# Nanobody edits against a DUF4224 domain-containing protein

The target was a DUF4224 domain-containing protein from Comamonadaceae, possibly a single domain of it.

Target sequence: MSDLTLSPDEIAAITGYRSSTRQLNQLHARGFVRAYIGPRGVVLERAHYEAVCRGEYDKRPERKAANLDFLRVGRSVA

Starting nanobody (VHH): QVQLQESGGGLVQAGGSLRLSCAASGTTDSIALTGWYRQAPGKERELVASITRRGFTYYADSVKGRFTISRDNAKNTVYLQMNSLKPEDTAVYYCAVQLENPDDPDVDDKYWGQGTQVTVSS

Predicted structure:
Amino acid sequence: MSDLTLSPDEIAAITGYRSSTRQLNQLHARGFVRAYIGPRGVVLERAHYEAVCRGEYDKRPERKAANLDFLRVGRSVA
Amino acid sequence: QVQLQESGGGLVQAGGSLRLSCAASGTTDSIALTGWYRQAPGKERELVASITRRGFTYYADSVKGRFTISRDNAKNTVYLQMNSLKPEDTAVYYCAVQLENPDDPDVDDKYWGQGTQVTVSS
Repeated sequence: MSDLTLSPDEIAAITGYRSSTRQLNQLHARGFVRAYIGPRGVVLERAHYEAVCRGEYDKRPERKAANLDFLRVGRSVA
Repeated sequence: QVQLQESGGGLVQAGGSLRLSCAASGTTDSIALTGWYRQAPGKERELVASITRRGFTYYADSVKGRFTISRDNAKNTVYLQMNSLKPEDTAVYYCAVQLENPDDPDVDDKYWGQGTQVTVSS
């Protein structure tokens, strides 16, 4: 279940915010256009996150085999 | 400090249409997201559609192609056009807004309308 979408902690880590509206605004600005706010907070599909991070966002997500370390927070957004 | 006025609900036959309105007043400049939710008897409240300040929209799979969310910025009003209504769409529909709190980046403020009944008869 949680593997299909990023967890709340993952979203907080990559955005630097705990507020869902600030999380969503930043995600949209960074190209995560499929992100939305559901009843329990921001929803961001893992495949979408991975595709955008590789610069292959727009139309086709790309799967990266092995080592899905998508919580690399080398950039500070908070 | 946001007040929401919902309208447009009612009784309609299957296949019919309704337009719900959610007029916001008060300190509306901080509204980041407006959403329509619905709750049928005995079920949990579910997100139906939402629209952000920047115009990004979301629709639940059950309503895609039938419902359209839109915003009139001059009136601070968000609409939900509901076409091809089915008995399964019967629920109380709620408008909700989420506001950015400028003083605390960890806090959202969320306000709900009182709900409007939509009943779709077969």

The site comprised target helix residues S20, T21, R22, L24 and H28, and loop residues G16 to S19 and R34 to G41. Numbering is sequential along each chain, not by an antibody scheme.

All structures and binding outcomes were computed with a model, not measured. Edits were made to the nanobody, and each variant was compared with the parent sequence, the best design up to that point.

## L99→E

Bottom line on L99→E in CDR3: predicted binding was unaffected. Neither the starting nanobody nor this variant could be placed reliably on the target, leaving no contacts to compare. The edit was dropped.

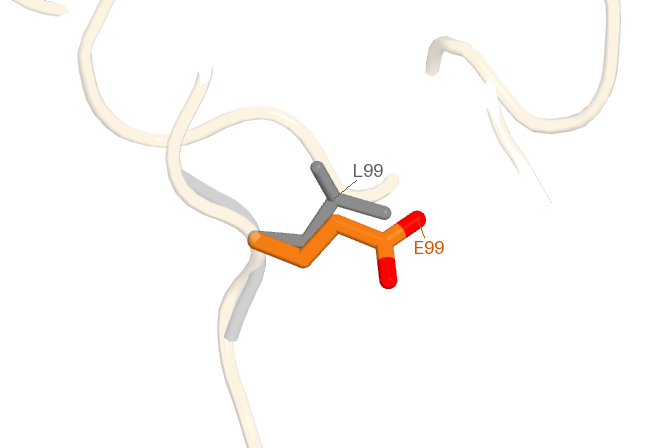
L99→E, with no target residue near enough to draw; close-ups show old side chains in gray, new ones in orange and target residues in blue. Here and below, any dashes link polar atoms that lie close in one sampled model; the description keeps to bonds found in a majority of the models.

## S30→N and Q98→W

With S30→N (CDR1) and Q98→W (CDR3) swapped in, the nanobody became a far stronger predicted binder. It now had a defined pose, with W98 against target S20 and I37, while N30 made no lasting contact. The large indole plausibly supplied a nonpolar anchor, although this variant did not separate the edits. Both entered the parent sequence.

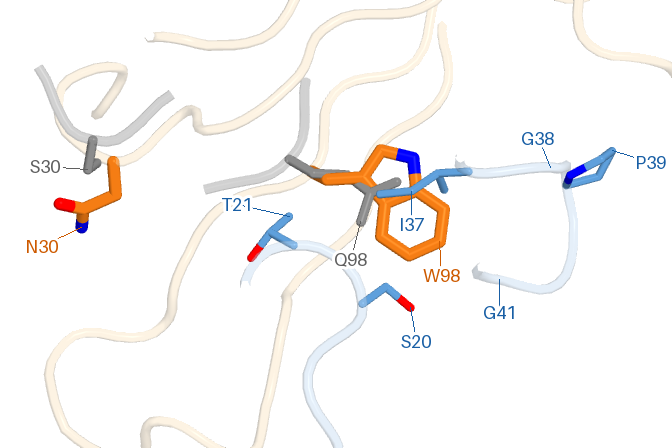
Q98→W and S30→N, with target S20, T21 and I37 to P39.

## Y58→F

Computed against the parent sequence, Y58→F in CDR2 was positive for binding, and it was kept. Both rings lay against target R34 and Y36, so the contacts did not explain the gain. The hydroxyl may have been costly to bury there.

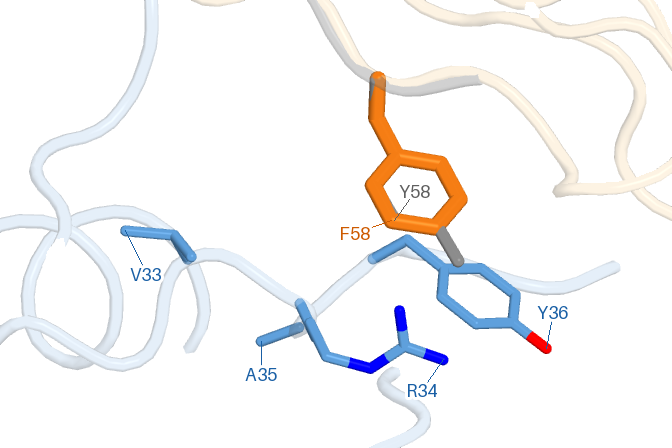
Y58→F, with target V33 to Y36.

## N101→E and D106→H

The bottom line on N101→E and D106→H, both in CDR3, was poorer predicted binding. Position 101 still only grazed target R22, but H106 lost the aspartate's packing on target R18. The pose moved, and binder D108 lost its packing and hydrogen bonds with target T21. Removing an acid near arginines may have contributed. Neither edit was kept.

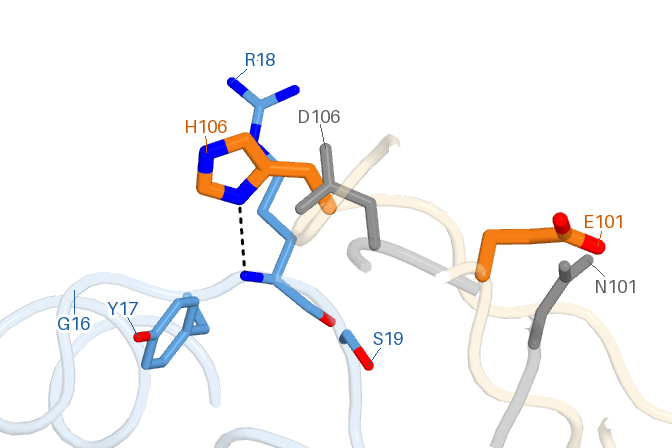
D106→H and N101→E, with target G16 to S19.

## W98→E

Swapping in W98→E gave a far weaker predicted binder and was rejected. The tryptophan had rested on target S20, T21 and I37, whereas the glutamate variant had no reliable pose. This lone edit suggested that the patch needed a broad nonpolar surface, which a smaller, charged side chain could not offer.

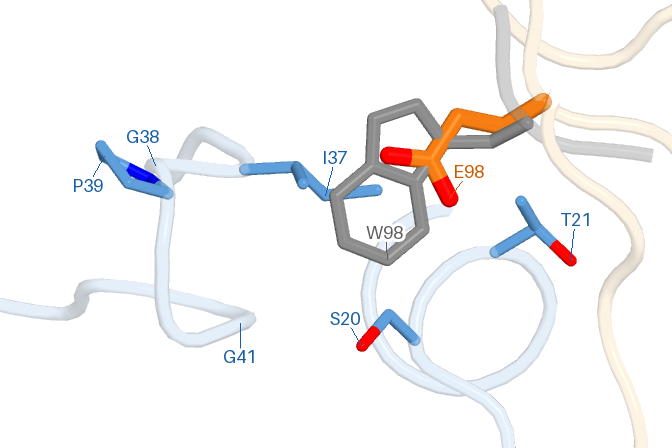
W98→E, with target S20, T21 and I37 to P39.

## A32→R and D106→G

Relative to the parent sequence, A32→R (CDR1) with D106→G (CDR3) computed as negative for binding. R32 packed on target T21 as alanine had, while G106 only brushed target R18 and S19. In the shifted pose, binder E100 gained a salt bridge to target R22 and binder P105 lost its packing there. Both edits added net positive charge, probably a poor match for this arginine-rich site. They were discarded.

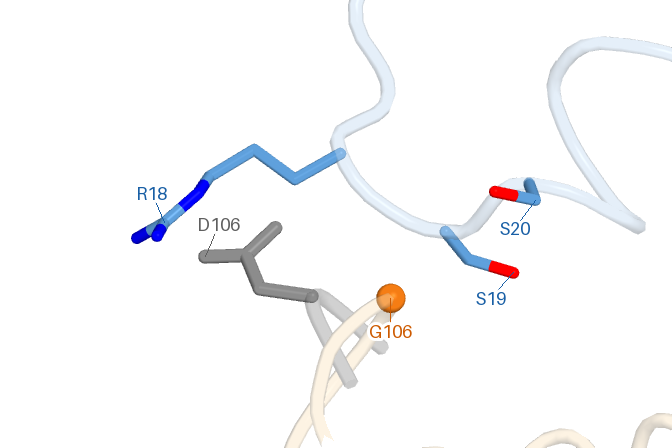
D106→G, with target R18, S19 and S20.

## F56→R, T57→Y, F58→V and D106→A

For F56→R, T57→Y and F58→V in CDR2 with D106→A in CDR3, the bottom line was much poorer predicted binding. No dependable pose remained. Binder F56 had packed on target H28, F58 on R34 and Y36, and D106 on R18, while T57 had no steady partner. Losing those rings and the acid could each have mattered, and the set was dropped.

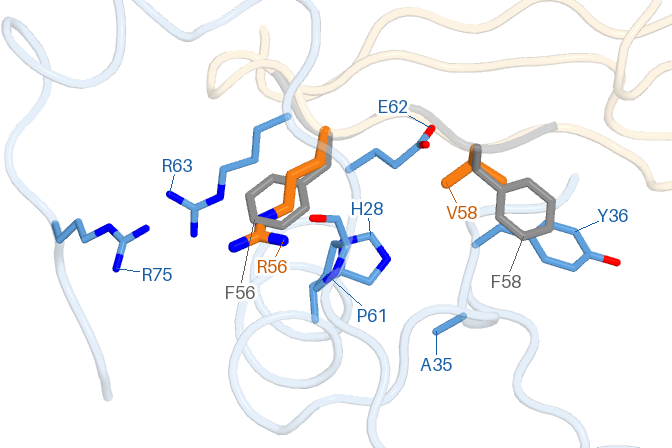
F58→V and F56→R, with target residues including H28, A35 and Y36.

## D104→G

With D104→G in CDR3, the nanobody ended up a stronger predicted binder, and the edit was carried forward. The aspartate had hardly reached target R22, but the glycine backbone hydrogen-bonded to it. As the pose shifted, binder D106 gained packing on target Y17 and hydrogen bonds to the R18 and S19 backbone. Binder P105 lost its packing on R22, and D108 lost its S19 packing and T21 backbone bond. Glycine's flexibility probably let the loop settle into a better fit.

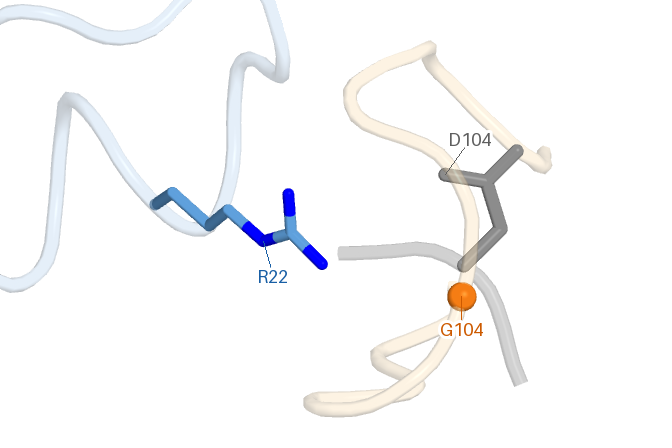
D104→G, with target R22.

## D108→E

Computed against the parent sequence, D108→E in CDR3 was flat for binding, so D108 stayed. Both acids hydrogen-bonded to target S20 and its backbone, and the longer glutamate also packed on it. Binder E100 gained contacts with target T21 and R22, including a salt bridge, without a net benefit.

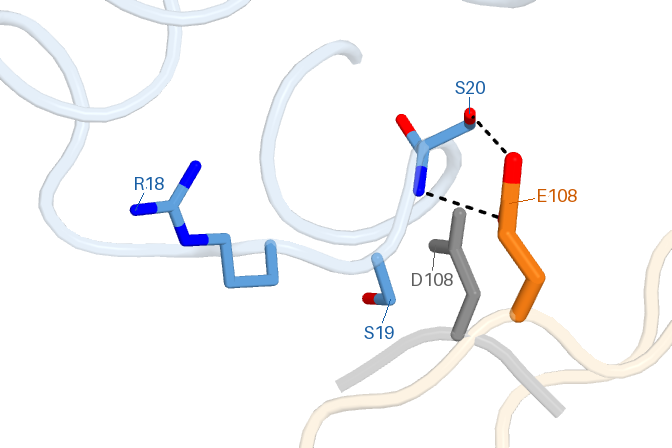
D108→E, with target R18, S19 and S20.

## T57→I, L99→E, E100→D and K110→V

Bottom line on T57→I (CDR2) with L99→E, E100→D and K110→V (CDR3): improved predicted binding. Position 100 traded a hydrogen bond to target N25 for packing and a salt bridge with R22. Position 57 stayed unengaged, 99 still grazed target T21, and 110 lost its faint touch on P39. Binder W98 packed on target S20 in place of T21. The salt bridge and more negative charge may have helped, but no single edit could be credited. All four joined the parent sequence.

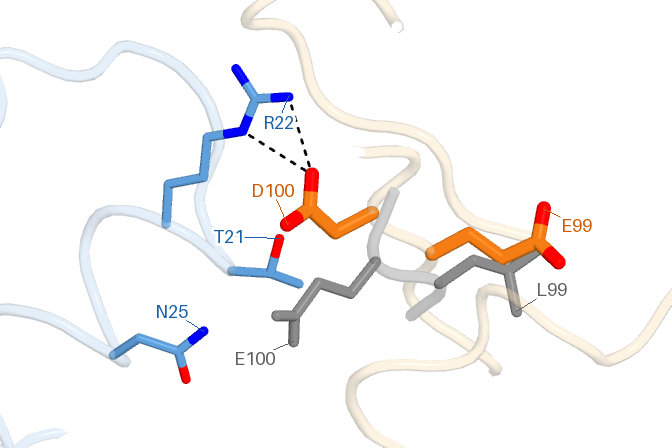
E100→D and L99→E, with target T21, R22 and N25.

## F58→V and G104→S

Swapping in F58→V (CDR2) and G104→S (CDR3) left a much weaker predicted binder. The smaller valine kept target Y36 but lost R34, and serine lost the backbone bond to R22. The pose moved, taking binder D100 off target R22 and D106 off Y17. New contacts, including a salt bridge from binder D61 to target R34, evidently did not compensate. Neither edit was retained.

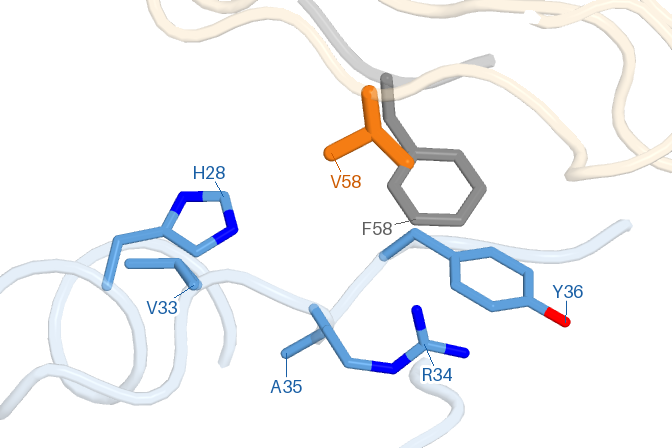
F58→V, with target H28 and V33 to Y36.

## D103→E

Set against the parent sequence, D103→E in CDR3 computed as neutral for binding. Neither acid had a steady target partner, so the extra length probably had nothing to act on. D103 remained.

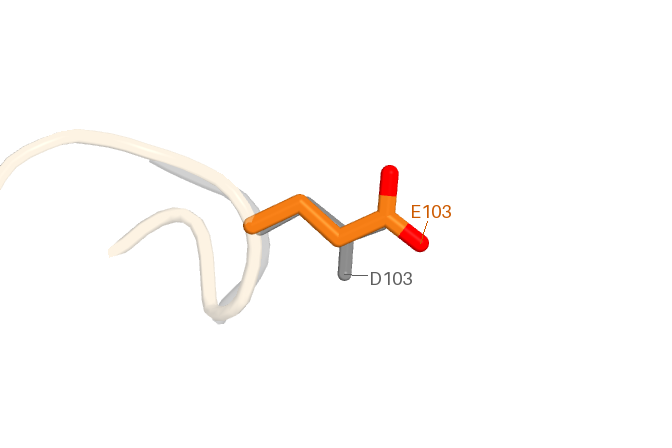
D103→E, with no target residue near enough to draw.

## G104→K and D106→F

The bottom line on G104→K and D106→F in CDR3 was poorer predicted binding. Binder positions 104 and 101 both lost their backbone bonds to target R22, although D108 gained packing on S20. D106 had packed on target Y17 and R18, bonded to the R18 and S19 backbone, and formed a salt bridge with R22. Phenylalanine, lacking a carboxylate, merely brushed R18. The pair was rejected.

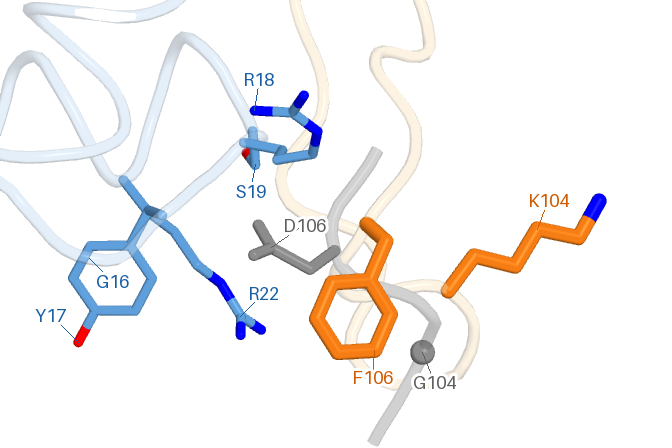
D106→F and G104→K, with target G16 to S19 and R22.

## A32→L, D100→L, D106→E and D108→H

With A32→L in CDR1 and D100→L, D106→E and D108→H in CDR3, the nanobody became a far weaker predicted binder. It could no longer be placed reliably. The edits enlarged the residue against target T21 and replaced the aspartates engaging target Y17 to S20 and R22. Disruption of that polar network was a likely cause, and none was kept.

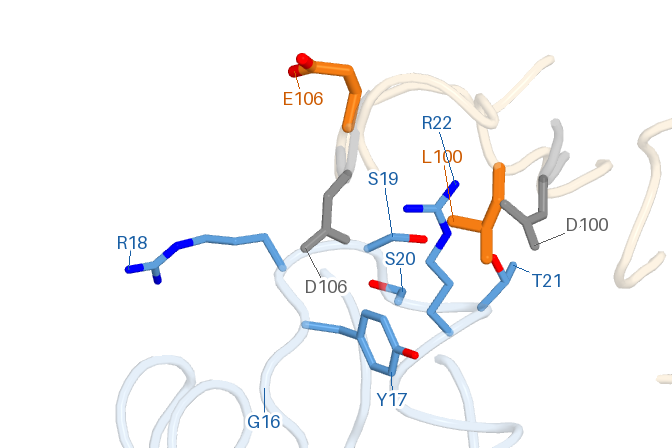
D106→E and D100→L, with target G16 to R22.

## T52→W and N101→Q

Computed against the parent sequence, T52→W (CDR2) with N101→Q (CDR3) was strongly negative for binding and was dropped. Threonine had only grazed target L24, while tryptophan packed on T21, L24 and N25 and hydrogen-bonded to H28. Q101 preserved the backbone bond to target R22, and binder L33 lost its packing on I37. The contacts did not readily explain so large a decline, though the indole may have crowded the interface.

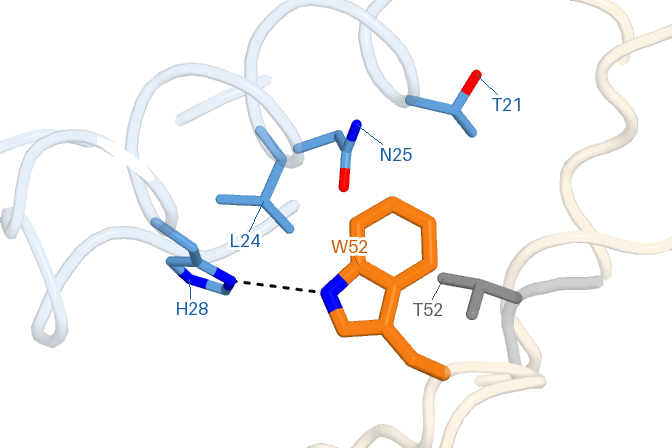
T52→W, with target T21, L24, N25 and H28.

## L33→F, W98→R, P102→A and V107→D

Bottom line on L33→F (CDR1) with W98→R, P102→A and V107→D (CDR3): much poorer predicted binding. F33 reached target L24 as well as I37, and R98 lay on T21 and I37 instead of S20 and I37. Positions 102 and 107 remained marginal. Binder D108 gained bonds to target S19 and T21, but N101 and G104 released R22, and D106 left Y17. Arginine was probably a poor substitute for the indole, though the edits were not separated. All were discarded.

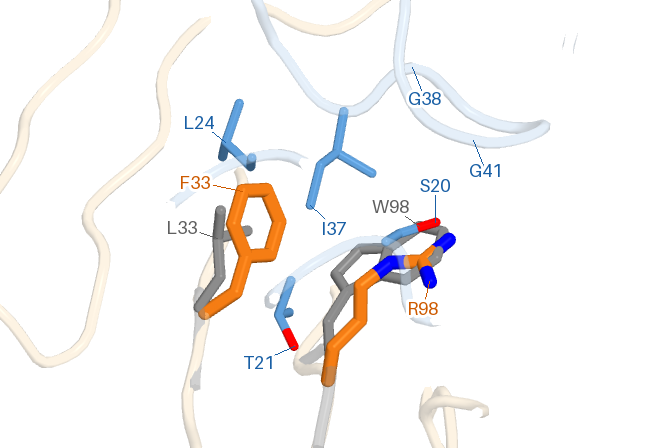
W98→R and L33→F, with target S20, T21, L24 and I37.

## L33→P, F58→Y, E99→Y and D106→I

Swapping in L33→P (CDR1), F58→Y (CDR2), E99→Y and D106→I (both CDR3) gave a far weaker predicted binder. No reliable pose survived. Proline replaced the leucine on target I37, the hydroxyl returned beside R34 and Y36, and an acid near T21 disappeared. Isoleucine could not make the polar bonds of D106. Any of these could have contributed, and the set was rejected.

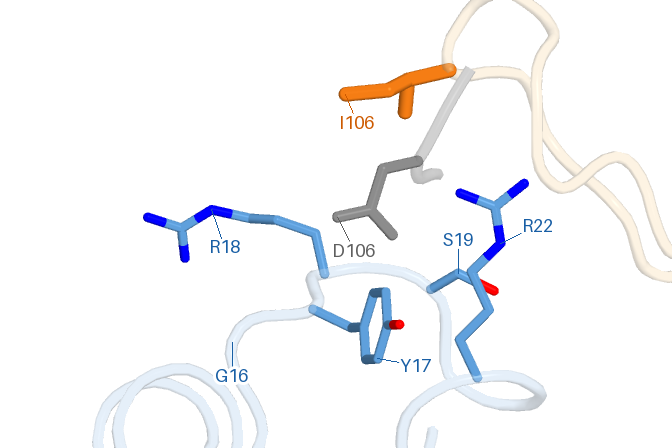
D106→I, with target G16 to S19 and R22.

## W98→N

Relative to the parent sequence, W98→N in CDR3 computed as strongly negative for binding, so W98 stayed. The packing on target S20 and I37 gave way to an uncertain pose. Since neutral asparagine fared like glutamate, the missing indole probably mattered more than charge.

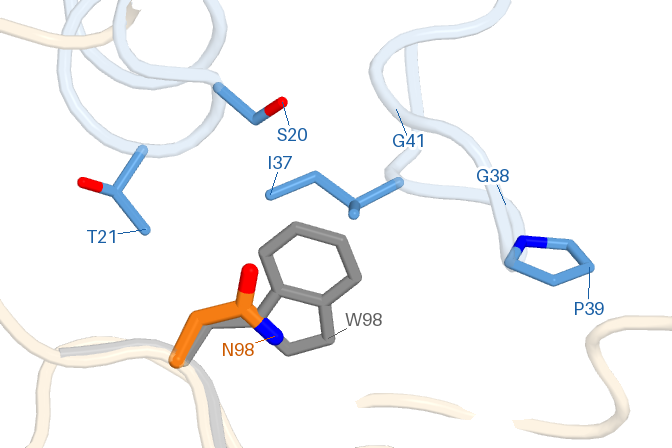
W98→N, with target S20, T21 and I37 to P39.

## G55→P and V107→L

For G55→P (CDR2) and V107→L (CDR3), the bottom line was essentially unchanged predicted binding. Position 55 had no steady contact either way, and 107 still only skimmed target S19. Both seemed peripheral, and neither edit was adopted.

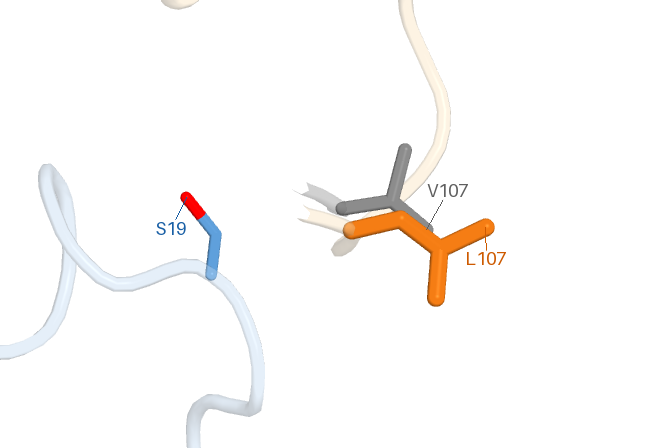
V107→L, with target S19.

## The best design and what the target wants

The best design carried S30→N, T57→I, Y58→F, Q98→W, L99→E, E100→D, D104→G and K110→V. Its predicted binding was far better than the start's, with a confidently modelled interface.

Final sequence: QVQLQESGGGLVQAGGSLRLSCAASGTTDNIALTGWYRQAPGKERELVASITRRGFIFYADSVKGRFTISRDNAKNTVYLQMNSLKPEDTAVYYCAVWEDNPDGPDVDDVYWGQGTQVTVSS

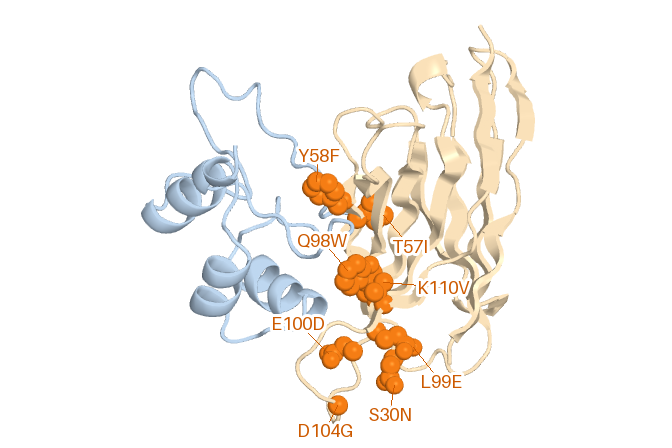
The final complex, with the target pale blue, the binder pale orange and side chains that differ from the start as orange spheres.

The predictions favored tryptophan at binder position 98, against target S20 and I37, and phenylalanine at 58, against R34 and Y36. Binder A32 packed on target T21, and L33 on I37. The unedited framework also took part: Y37, R45, L47 and W112 lined the target's Y36 to P39 stretch, and E44 paired with target R40, although K64 sat near the like charge of target R34.

Around target Y17 to R22, the predictions favored an acidic, flexible CDR3. Binder D100 and D106 formed salt bridges with R22, the backbones of N101 and G104 bonded to it, and either aspartate or glutamate served at 108, beside S20.

The predictions disfavored smaller polar residues at 98, tyrosine at 58 and giving up glycine at 104. Every variant replacing D106 also fared worse, though each included other edits. Extra contacts alone, as with W52, did not ensure better predicted binding.